User: A phenylalanine on a strand of Ferrous iron transport protein A, from Calditrichota, lies in the middle of the site this 91-residue minibinder covers.

Target: METRKRLTELLPGDQAIISKIEFADGETVRLRDLGLNEGIPVRVVRYAPLGDPIEIKFRGFYLSMRKAIARHVLVAESEKAADEVTAL

Starting binder: GEEEEEEEEARELIAFIREALRSGNLAEFFRAMQALLARNGIIFRPDPEVFKRMFSSMSPEELRELAEAAGISPDEVKRQFEDVMRALLAQ

This is the structural model for those sequences.
């Protein structure tokens, strides 16, 4: 049962929750300034025609980044699905 | 529940906007952030629909609070939001 994936393993339209970010400090600090942190839901919008970069959406922002950077973002899909199943 | 989560997201976005407004110009803040992130290979842009919804849902009290925290008048806050919205929708 997969509980974590790299952001780059998601398909356009997929939604997930950020579970961990493994960037070097400089990159992490800039993304954290946008509020991209553990627990934030994200959705993959598209991949550029050449397959890189990846574009995601969160909180009202579109963010496009190279796969080499995005692959360090870990996400969890099963946490969201379980929450939706138990919603009343 | 769901309404609380949507309000929490709106509150978090307002906090980010407050920081941007404190810098003196919302559009300039976004441009500077875009330039800084681009140096790290990250392209960032706001969703005009979310910003429009956030602004239209803001109560007069919330607008005044935001203006006070940013050190500008409520009219200036409205003008800056309108400027950003105009730029985003013209794209």
């Amino acid at each position: 049962m997969e509980t974590r994936k790299r952001l780059t393993e998601l398909l356009p339209g997929d939604q997930a929750i950020i579970s961990k970010i493994e960037f070097a400090d400089g990159e992490t600090v800039r993304l954290r300034d946008l509020g991209l942190n553990e627990g934030i839901p994200v959705r993959v919008v598209r991949y550029a025609p050449l397959g890189d970069p990846i574009e995601i959406k969160f909180r009202g922002f579109y963010l496009s980044m190279r796969k080499a950077i995005a692959r360090h973002v870990l996400v969890a899909e099963s946490e969201k699905a379980a929450d939706e199943v138990t919603a009343l | 529940g769901e309404e609380e989560e949507e309000e929490e997201e709106a509150r978090e976005l307002i906090a980010f906007i407050r920081e941007a407004l404190r810098s003196g110009n919302l559009a300039e803040f976004f441009r500077a952030m875009q330039a800084l992130l681009a140096r790290n290979g990250i392209i960032f842009r706001p969703d005009p629909e979310v910003f429009k919804r956030m602004f239209s849902s803001m109560s007069p009290e919330e607008l005044r609070e935001l203006a006070e925290a940013a050190g500008i008048s409520p009219d200036e806050v409205k003008r800056q939001f309108e400027d950003v919205m105009r730029a985003l929708l013209a794209q």

How do they meet?

Reply: That residue, target F61, is surrounded by binder L13, F16, F30, F44, P46 and F51. Beside it, a binder strand makes backbone hydrogen bonds with target Y62 and S64. All structures and binding effects here are computed, and await experimental testing. Each mutant is compared with the template, the best binder so far.

User: In the binder, F30 touches target F61, I43 pairs with target S64, and D47 forms a salt bridge with target K57. What do F30->K, I43->W and D47->W do?

Reply: Together they are predicted to diminish binding sharply, leaving no reliable pose. A charge beside the aromatic ring or the bulky tryptophans could be responsible.

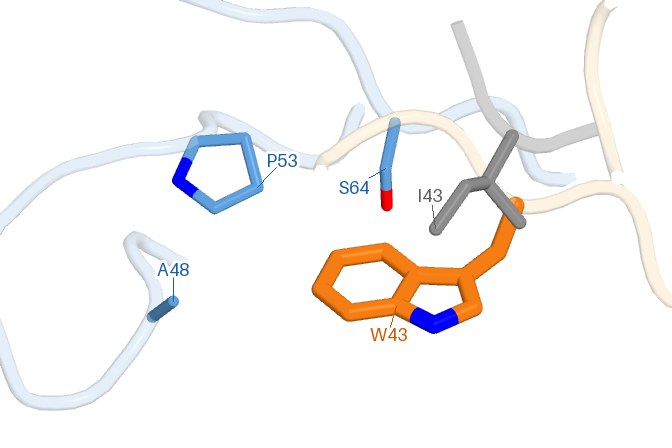
I43->W near target A48, P53 and S64, with the old side chain gray, the new one orange and target residues blue. Throughout, dashed lines are the polar contacts of just the one model drawn; the text goes by what most predictions agree on, which may be fewer bonds.

User: On the strand, F44 contacts target L34, F61 and L63, while R45 meets target E55 and Y62. What about F44->Y with R45->W?

Reply: Predicted binding is greatly diminished, and the binder's placement is uncertain. Burying a hydroxyl and losing arginine's salt bridge are both plausible costs.

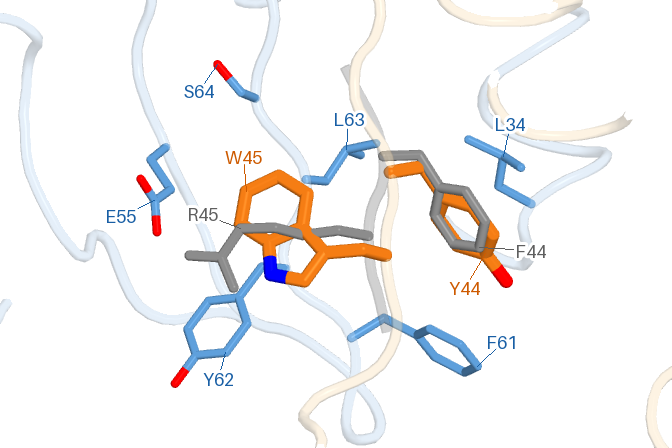
F44->Y and R45->W among target L34, E55, F61, Y62 and L63.

User: And E12->Q with M33->Q? E12 pairs with the charge of target R59, and M33 rests on target L34.

Reply: Binding is predicted to stay about level, so the template stands. Q12 hydrogen-bonds to target R59 and Q33 still reaches target L34, so the glutamines seem adequate substitutes.

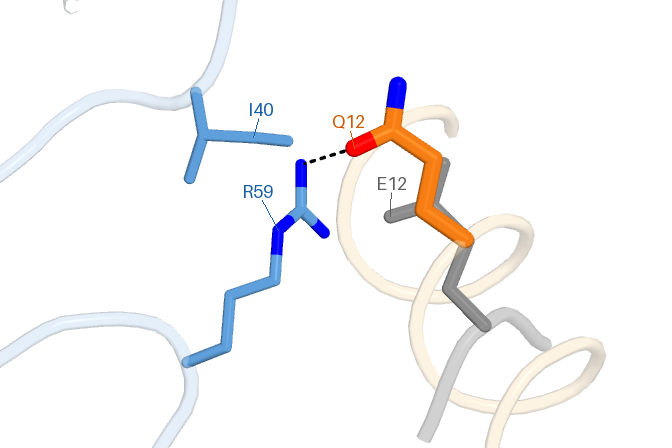
E12->Q beside target I40 and R59.

User: L36, in the second helix, leans on target R30, and loop residue D47 meets target K57, G60 and Y62. How do L36->Y and D47->Y fare?

Reply: They are predicted to diminish binding severely. No dependable pose emerges, though the rings may be too large for these spots.

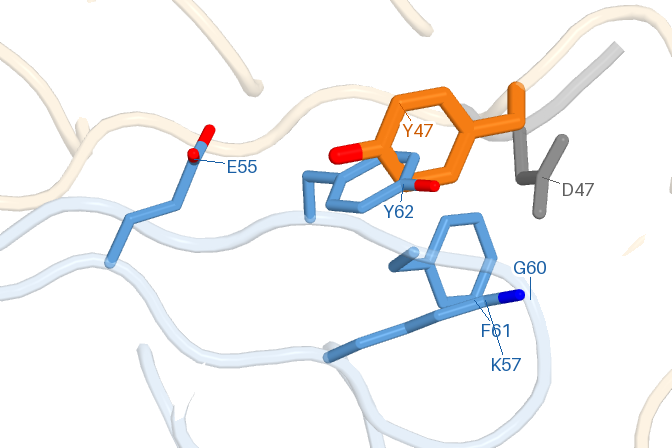
D47->Y laid onto the template's pose, near target K57, G60 and Y62.

User: What about E12->K, F44->L and D47->A, where the old residues contact target R59, F61 and K57 respectively?

Reply: Little change in binding is expected. L44 keeps the hydrophobic contacts, A47 keeps the backbone bond to target G60, and K12 lies against target R59. Binder M33 leaves target L34, while binder E49 gains a hydrogen bond to target Y62. The lost salt bridges appear dispensable in this combination.

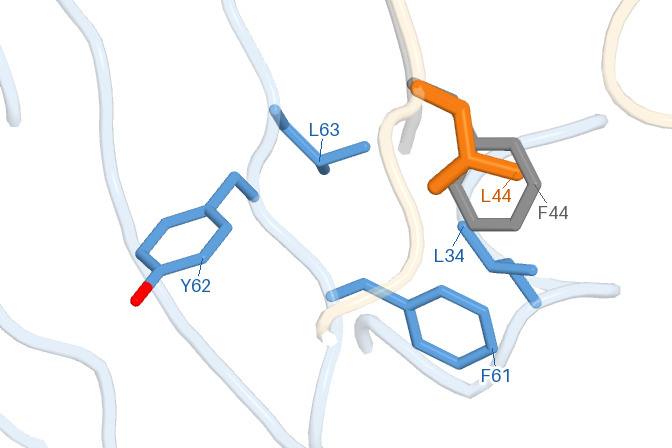
F44->L among target L34, F61, Y62 and L63.

User: P46 sits against target F61, next to D47 and its bond to target G60. Suppose we combine P46->W and D47->W?

Reply: This mutant is predicted to diminish binding heavily and has no trustworthy pose. Adjacent tryptophans may crowd the end of the strand.

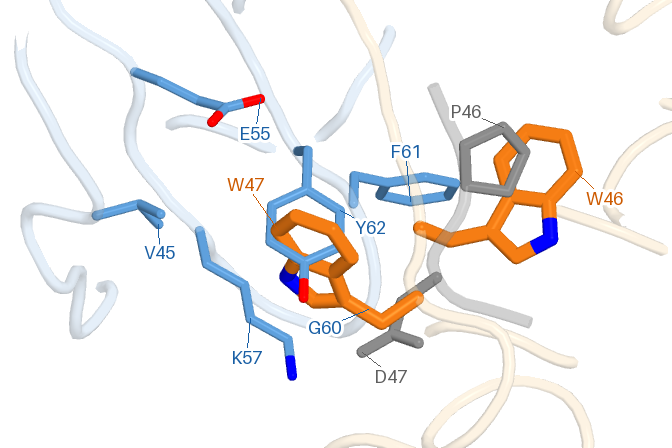
P46->W and D47->W laid onto the template's pose, near target K57, G60, F61 and Y62.

User: How about L36->Y, F44->I and R45->I? L36 touches target R30, F44 target F61, and R45 target E55 and Y62.

Reply: Computed binding is strongly diminished, with the pose unresolved. Since leucine is tolerated at 44, losing that ring alone seems an unlikely explanation.

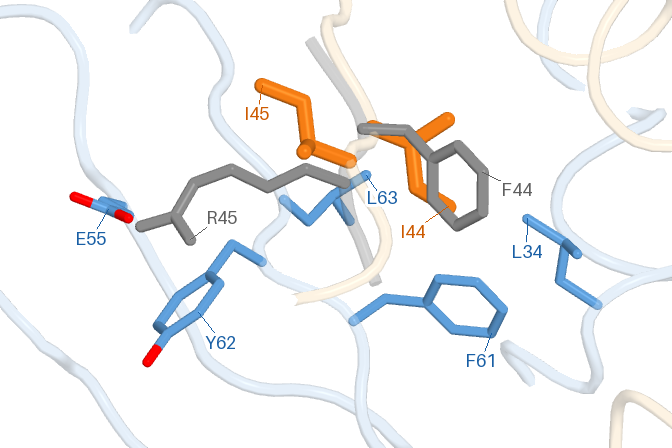
F44->I and R45->I near target L34, E55, F61, Y62 and L63.

User: F16 covers target L34 and F61, as does F44, and I42 nestles among target L31, L63, M65 and I69. What follows from F16->Y, I42->F and F44->Y?

Reply: They are predicted to diminish binding. The pose is uncertain, but hydroxyls and extra bulk may suit this hydrophobic surface poorly.

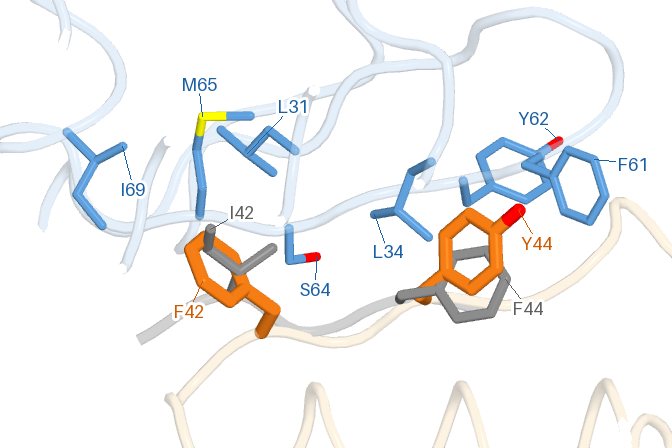
I42->F and F44->Y near target L31, L34, F61, M65 and I69.

User: And I42->T in that same pocket, with R45->L, where arginine pairs with target E55?

Reply: Expect greatly diminished binding, without a settled pose. Threonine probably fills the pocket less well, and leucine cannot form a salt bridge, but their effects are inseparable here.

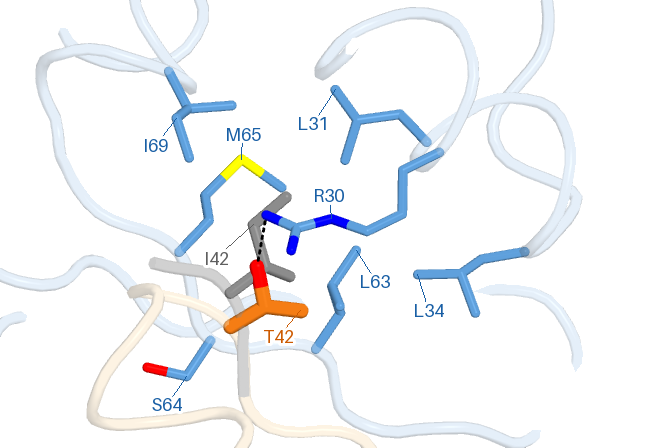
I42->T among target L31, L63, M65 and I69.

User: Neither G1, at the chain's start, nor E8, in the first helix, steadily contacts the target. What do G1->S and E8->R do?

Reply: They are predicted to boost binding, and this mutant becomes the template. Neither new residue holds onto the target, so contacts do not explain the gain.

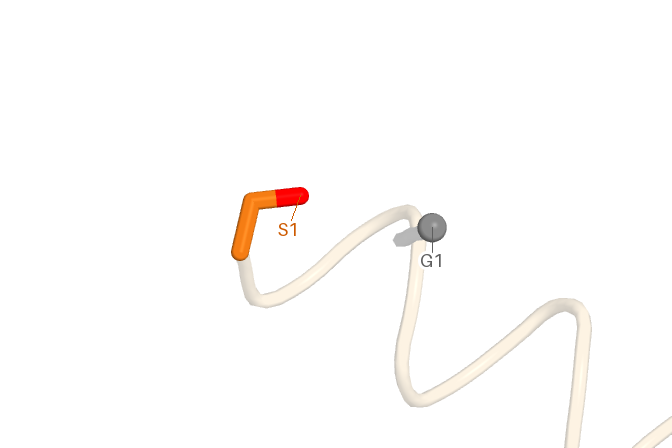
G1->S with the old binder laid onto the new pose, and no target residue close enough to draw.

User: In this template, F16 touches target L34 and F61, L37 target L31, and D47 target K57. What about F16->L, L37->D and D47->Q?

Reply: The combination is predicted to diminish binding drastically. Its pose is unreliable, though a carboxylate facing target L31 is a likely liability.

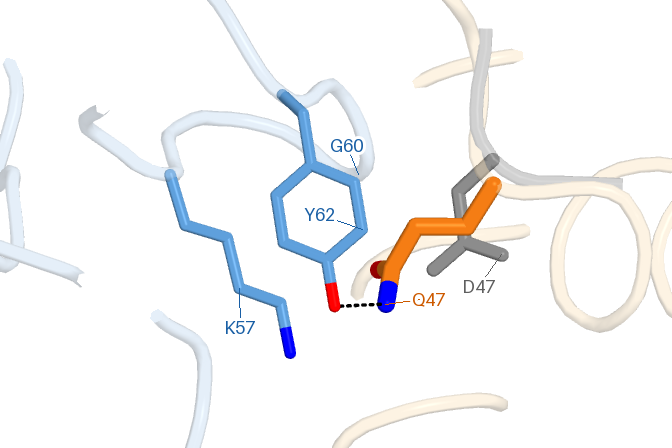
D47->Q near target K57, G60 and Y62.

User: E12 bonds with target R59, and L13 contacts target F61. How do E12->I and L13->Q compare?

Reply: Predicted binding is diminished. Q13 still touches target F61 and hydrogen-bonds to the backbone of target R59, but I12 merely rests against that arginine. Polarity beside the ring may cost more than the new bond returns.

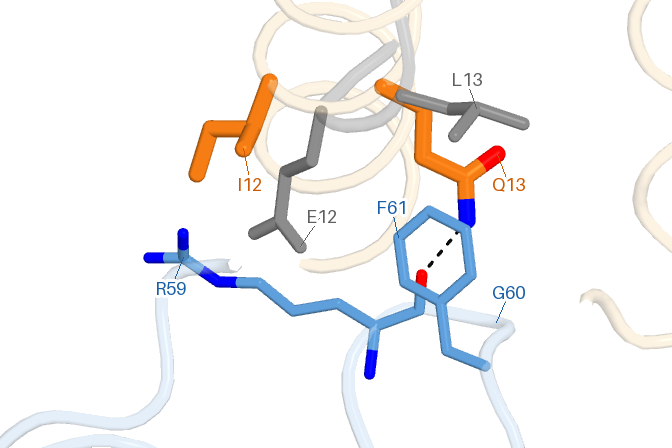
E12->I and L13->Q beside target R59, G60 and F61.

User: What of E9->Q with F44->L? E9 meets target K57, R59 and G60, and F44 target L34, F61 and L63.

Reply: Modelled binding is essentially unchanged, and the template stays. Q9 retains only target R59, losing the salt bridge to target K57. L44 preserves its contacts, again suggesting that this position needs no ring.

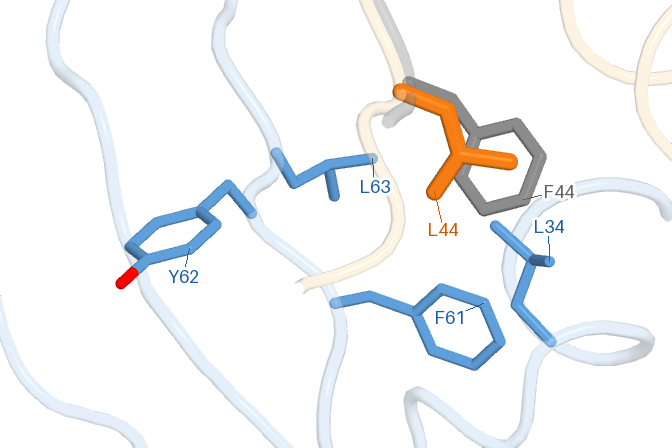
F44->L against target L34, F61, Y62 and L63.

User: L36 lies along target R30, and N40 grazes target E27 and I69. What happens with L36->E and N40->A?

Reply: They are predicted to leave binding much as it is. E36 adds a salt bridge to target R30, while A40 remains marginal. The cost of shedding water may offset the new ion pair.

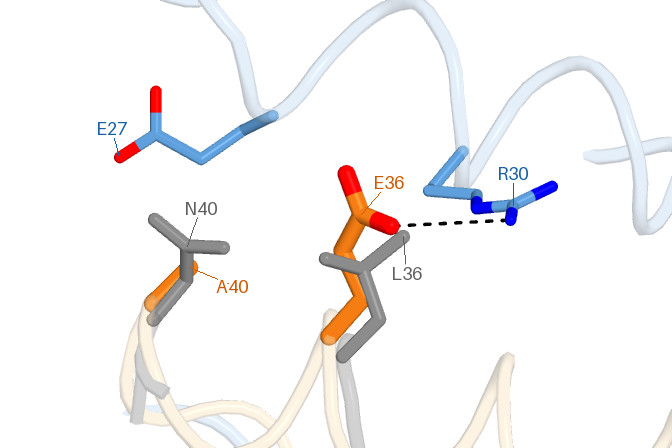
L36->E and N40->A near target E27 and R30.

User: Consider F16->Q, N40->R and R45->E. F16 covers target L34 and F61, N40 skims target E27, and R45 lies on target Y62.

Reply: These are predicted to diminish binding steeply, with no convincing pose. Glutamine may weaken the hydrophobic cluster, and E45 may repel target E55.

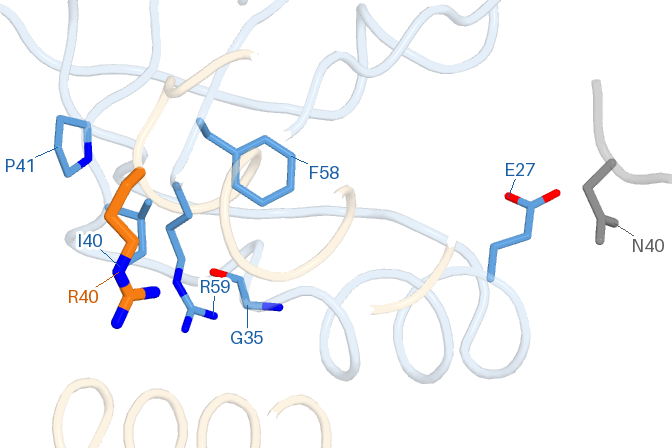
N40->R laid onto the template's pose, with target E27, G35, F58 and R59.

User: E5 and F51 have no steady target contact in this template, while F44 sits against target L34, F61 and L63. What about E5->R, F44->M and F51->W?

Reply: This mutant is predicted to boost binding and becomes the template. W51, in the third helix, touches target F61 and hydrogen-bonds to the backbone of target G60. M44 keeps target F61 and L63, and R5 contacts target R43 despite their like charges. Binder E9 and E19 gain salt bridges to target R43 and R59, although some hydrophobic contacts elsewhere lapse. Tryptophan's ring and NH donor plausibly help, but no mutation is isolated.

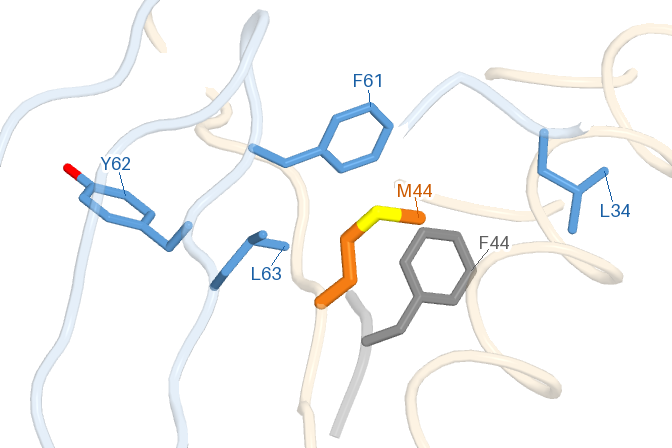
F44->M near target L34, F61, Y62 and L63.

User: And A27->L, M33->L and N40->L in the second helix? A27 has no lasting contact, M33 touches target L34, L36 and F58, and N40 only brushes target F23, E27, L31 and I69.

Reply: A boost in binding is predicted, and all three enter the template. L40 settles against target F23 and L31, L33 keeps target L34, and L27 makes no steady contact. Leucine likely suits that nonpolar patch better than asparagine, though the gain belongs to the set.

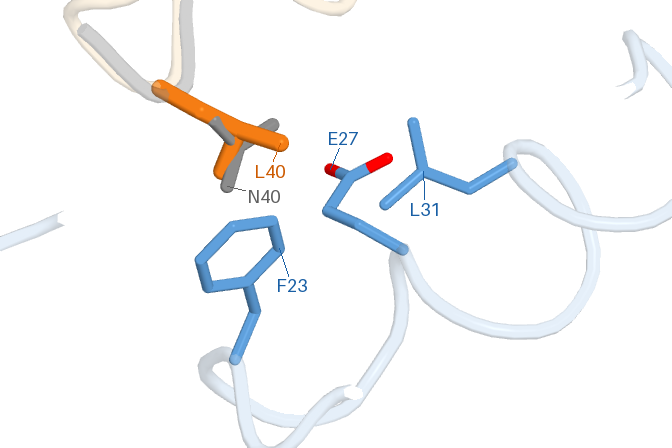
N40->L beside target F23, E27 and L31.

User: E9 pairs with target R43 and K57, I43 with the backbone of target S64, and D47 with target K57, G60 and Y62. What do E9->W, I43->L and D47->F do?

Reply: They are predicted to diminish binding greatly. The backbone bonds survive and both new rings touch target K57, but the salt bridges at 9 and 47 vanish. Aromatic bulk seems a poor substitute for acids on this basic patch.

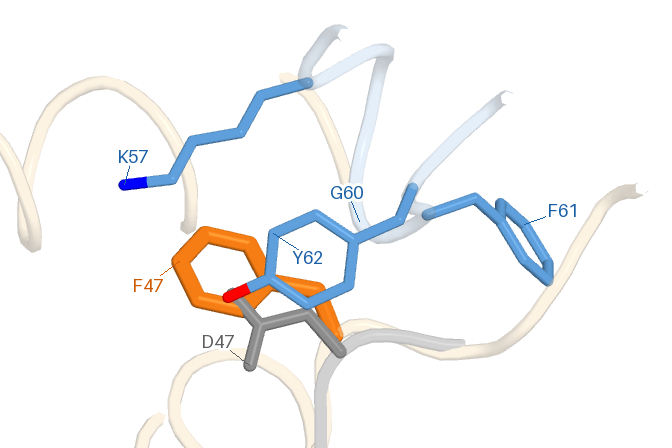
D47->F against target K57, G60, F61 and Y62.

User: L13 touches target G60, F30 target F61, and L40 target F23 and L31. How about L13->E, F30->W and L40->M?

Reply: Predicted binding is sharply diminished. W30 and M40 keep those contacts, and E13 bonds with target R59 and G60. However, binder F16 loses target F58 and F61, and binder E19 loses target R59. The new charge may be disturbing its neighbours.

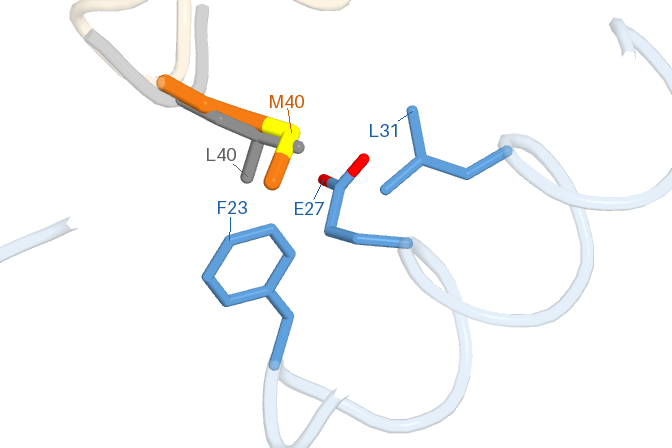
L40->M beside target F23, E27 and L31.

User: Which design is best overall, and what does this target want?

Reply: The template carrying G1->S, E5->R, E8->R, A27->L, M33->L, N40->L, F44->M and F51->W, which together are predicted to boost binding greatly over the start.

Its sequence: SEEEREEREARELIAFIREALRSGNLLEFFRALQALLARLGIIMRPDPEVWKRMFSSMSPEELRELAEAAGISPDEVKRQFEDVMRALLAQ

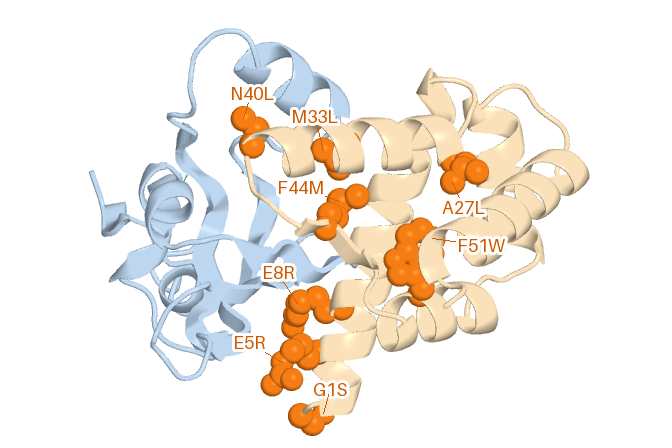
The final complex, with the target pale blue, the binder pale orange and mutated side chains as orange spheres.

The predictions favor a hydrophobic enclosure for target F61, built from binder F16, F30, M44, P46 and W51, with leucine also tolerated at 44. They favor nonpolar side chains at binder 33, against target L34, and at 40 and 42, around target F23.

Binder 43, 45 and 47 supply backbone bonds to target S64, Y62 and G60. Around these, the preferred design matches charges: binder R45 and R39 face target E55 and E27, while binder E9, E19 and D47 face the patch of target R43, K57 and R59. An extra salt bridge does not guarantee a gain.

The predictions argue against aromatic residues at binder 47, replacing R45, tyrosine at 36 or 44, and added polarity at 13, 16, 37 or 42. Each warning rests on combined mutations, so the blame at any single position remains an inference.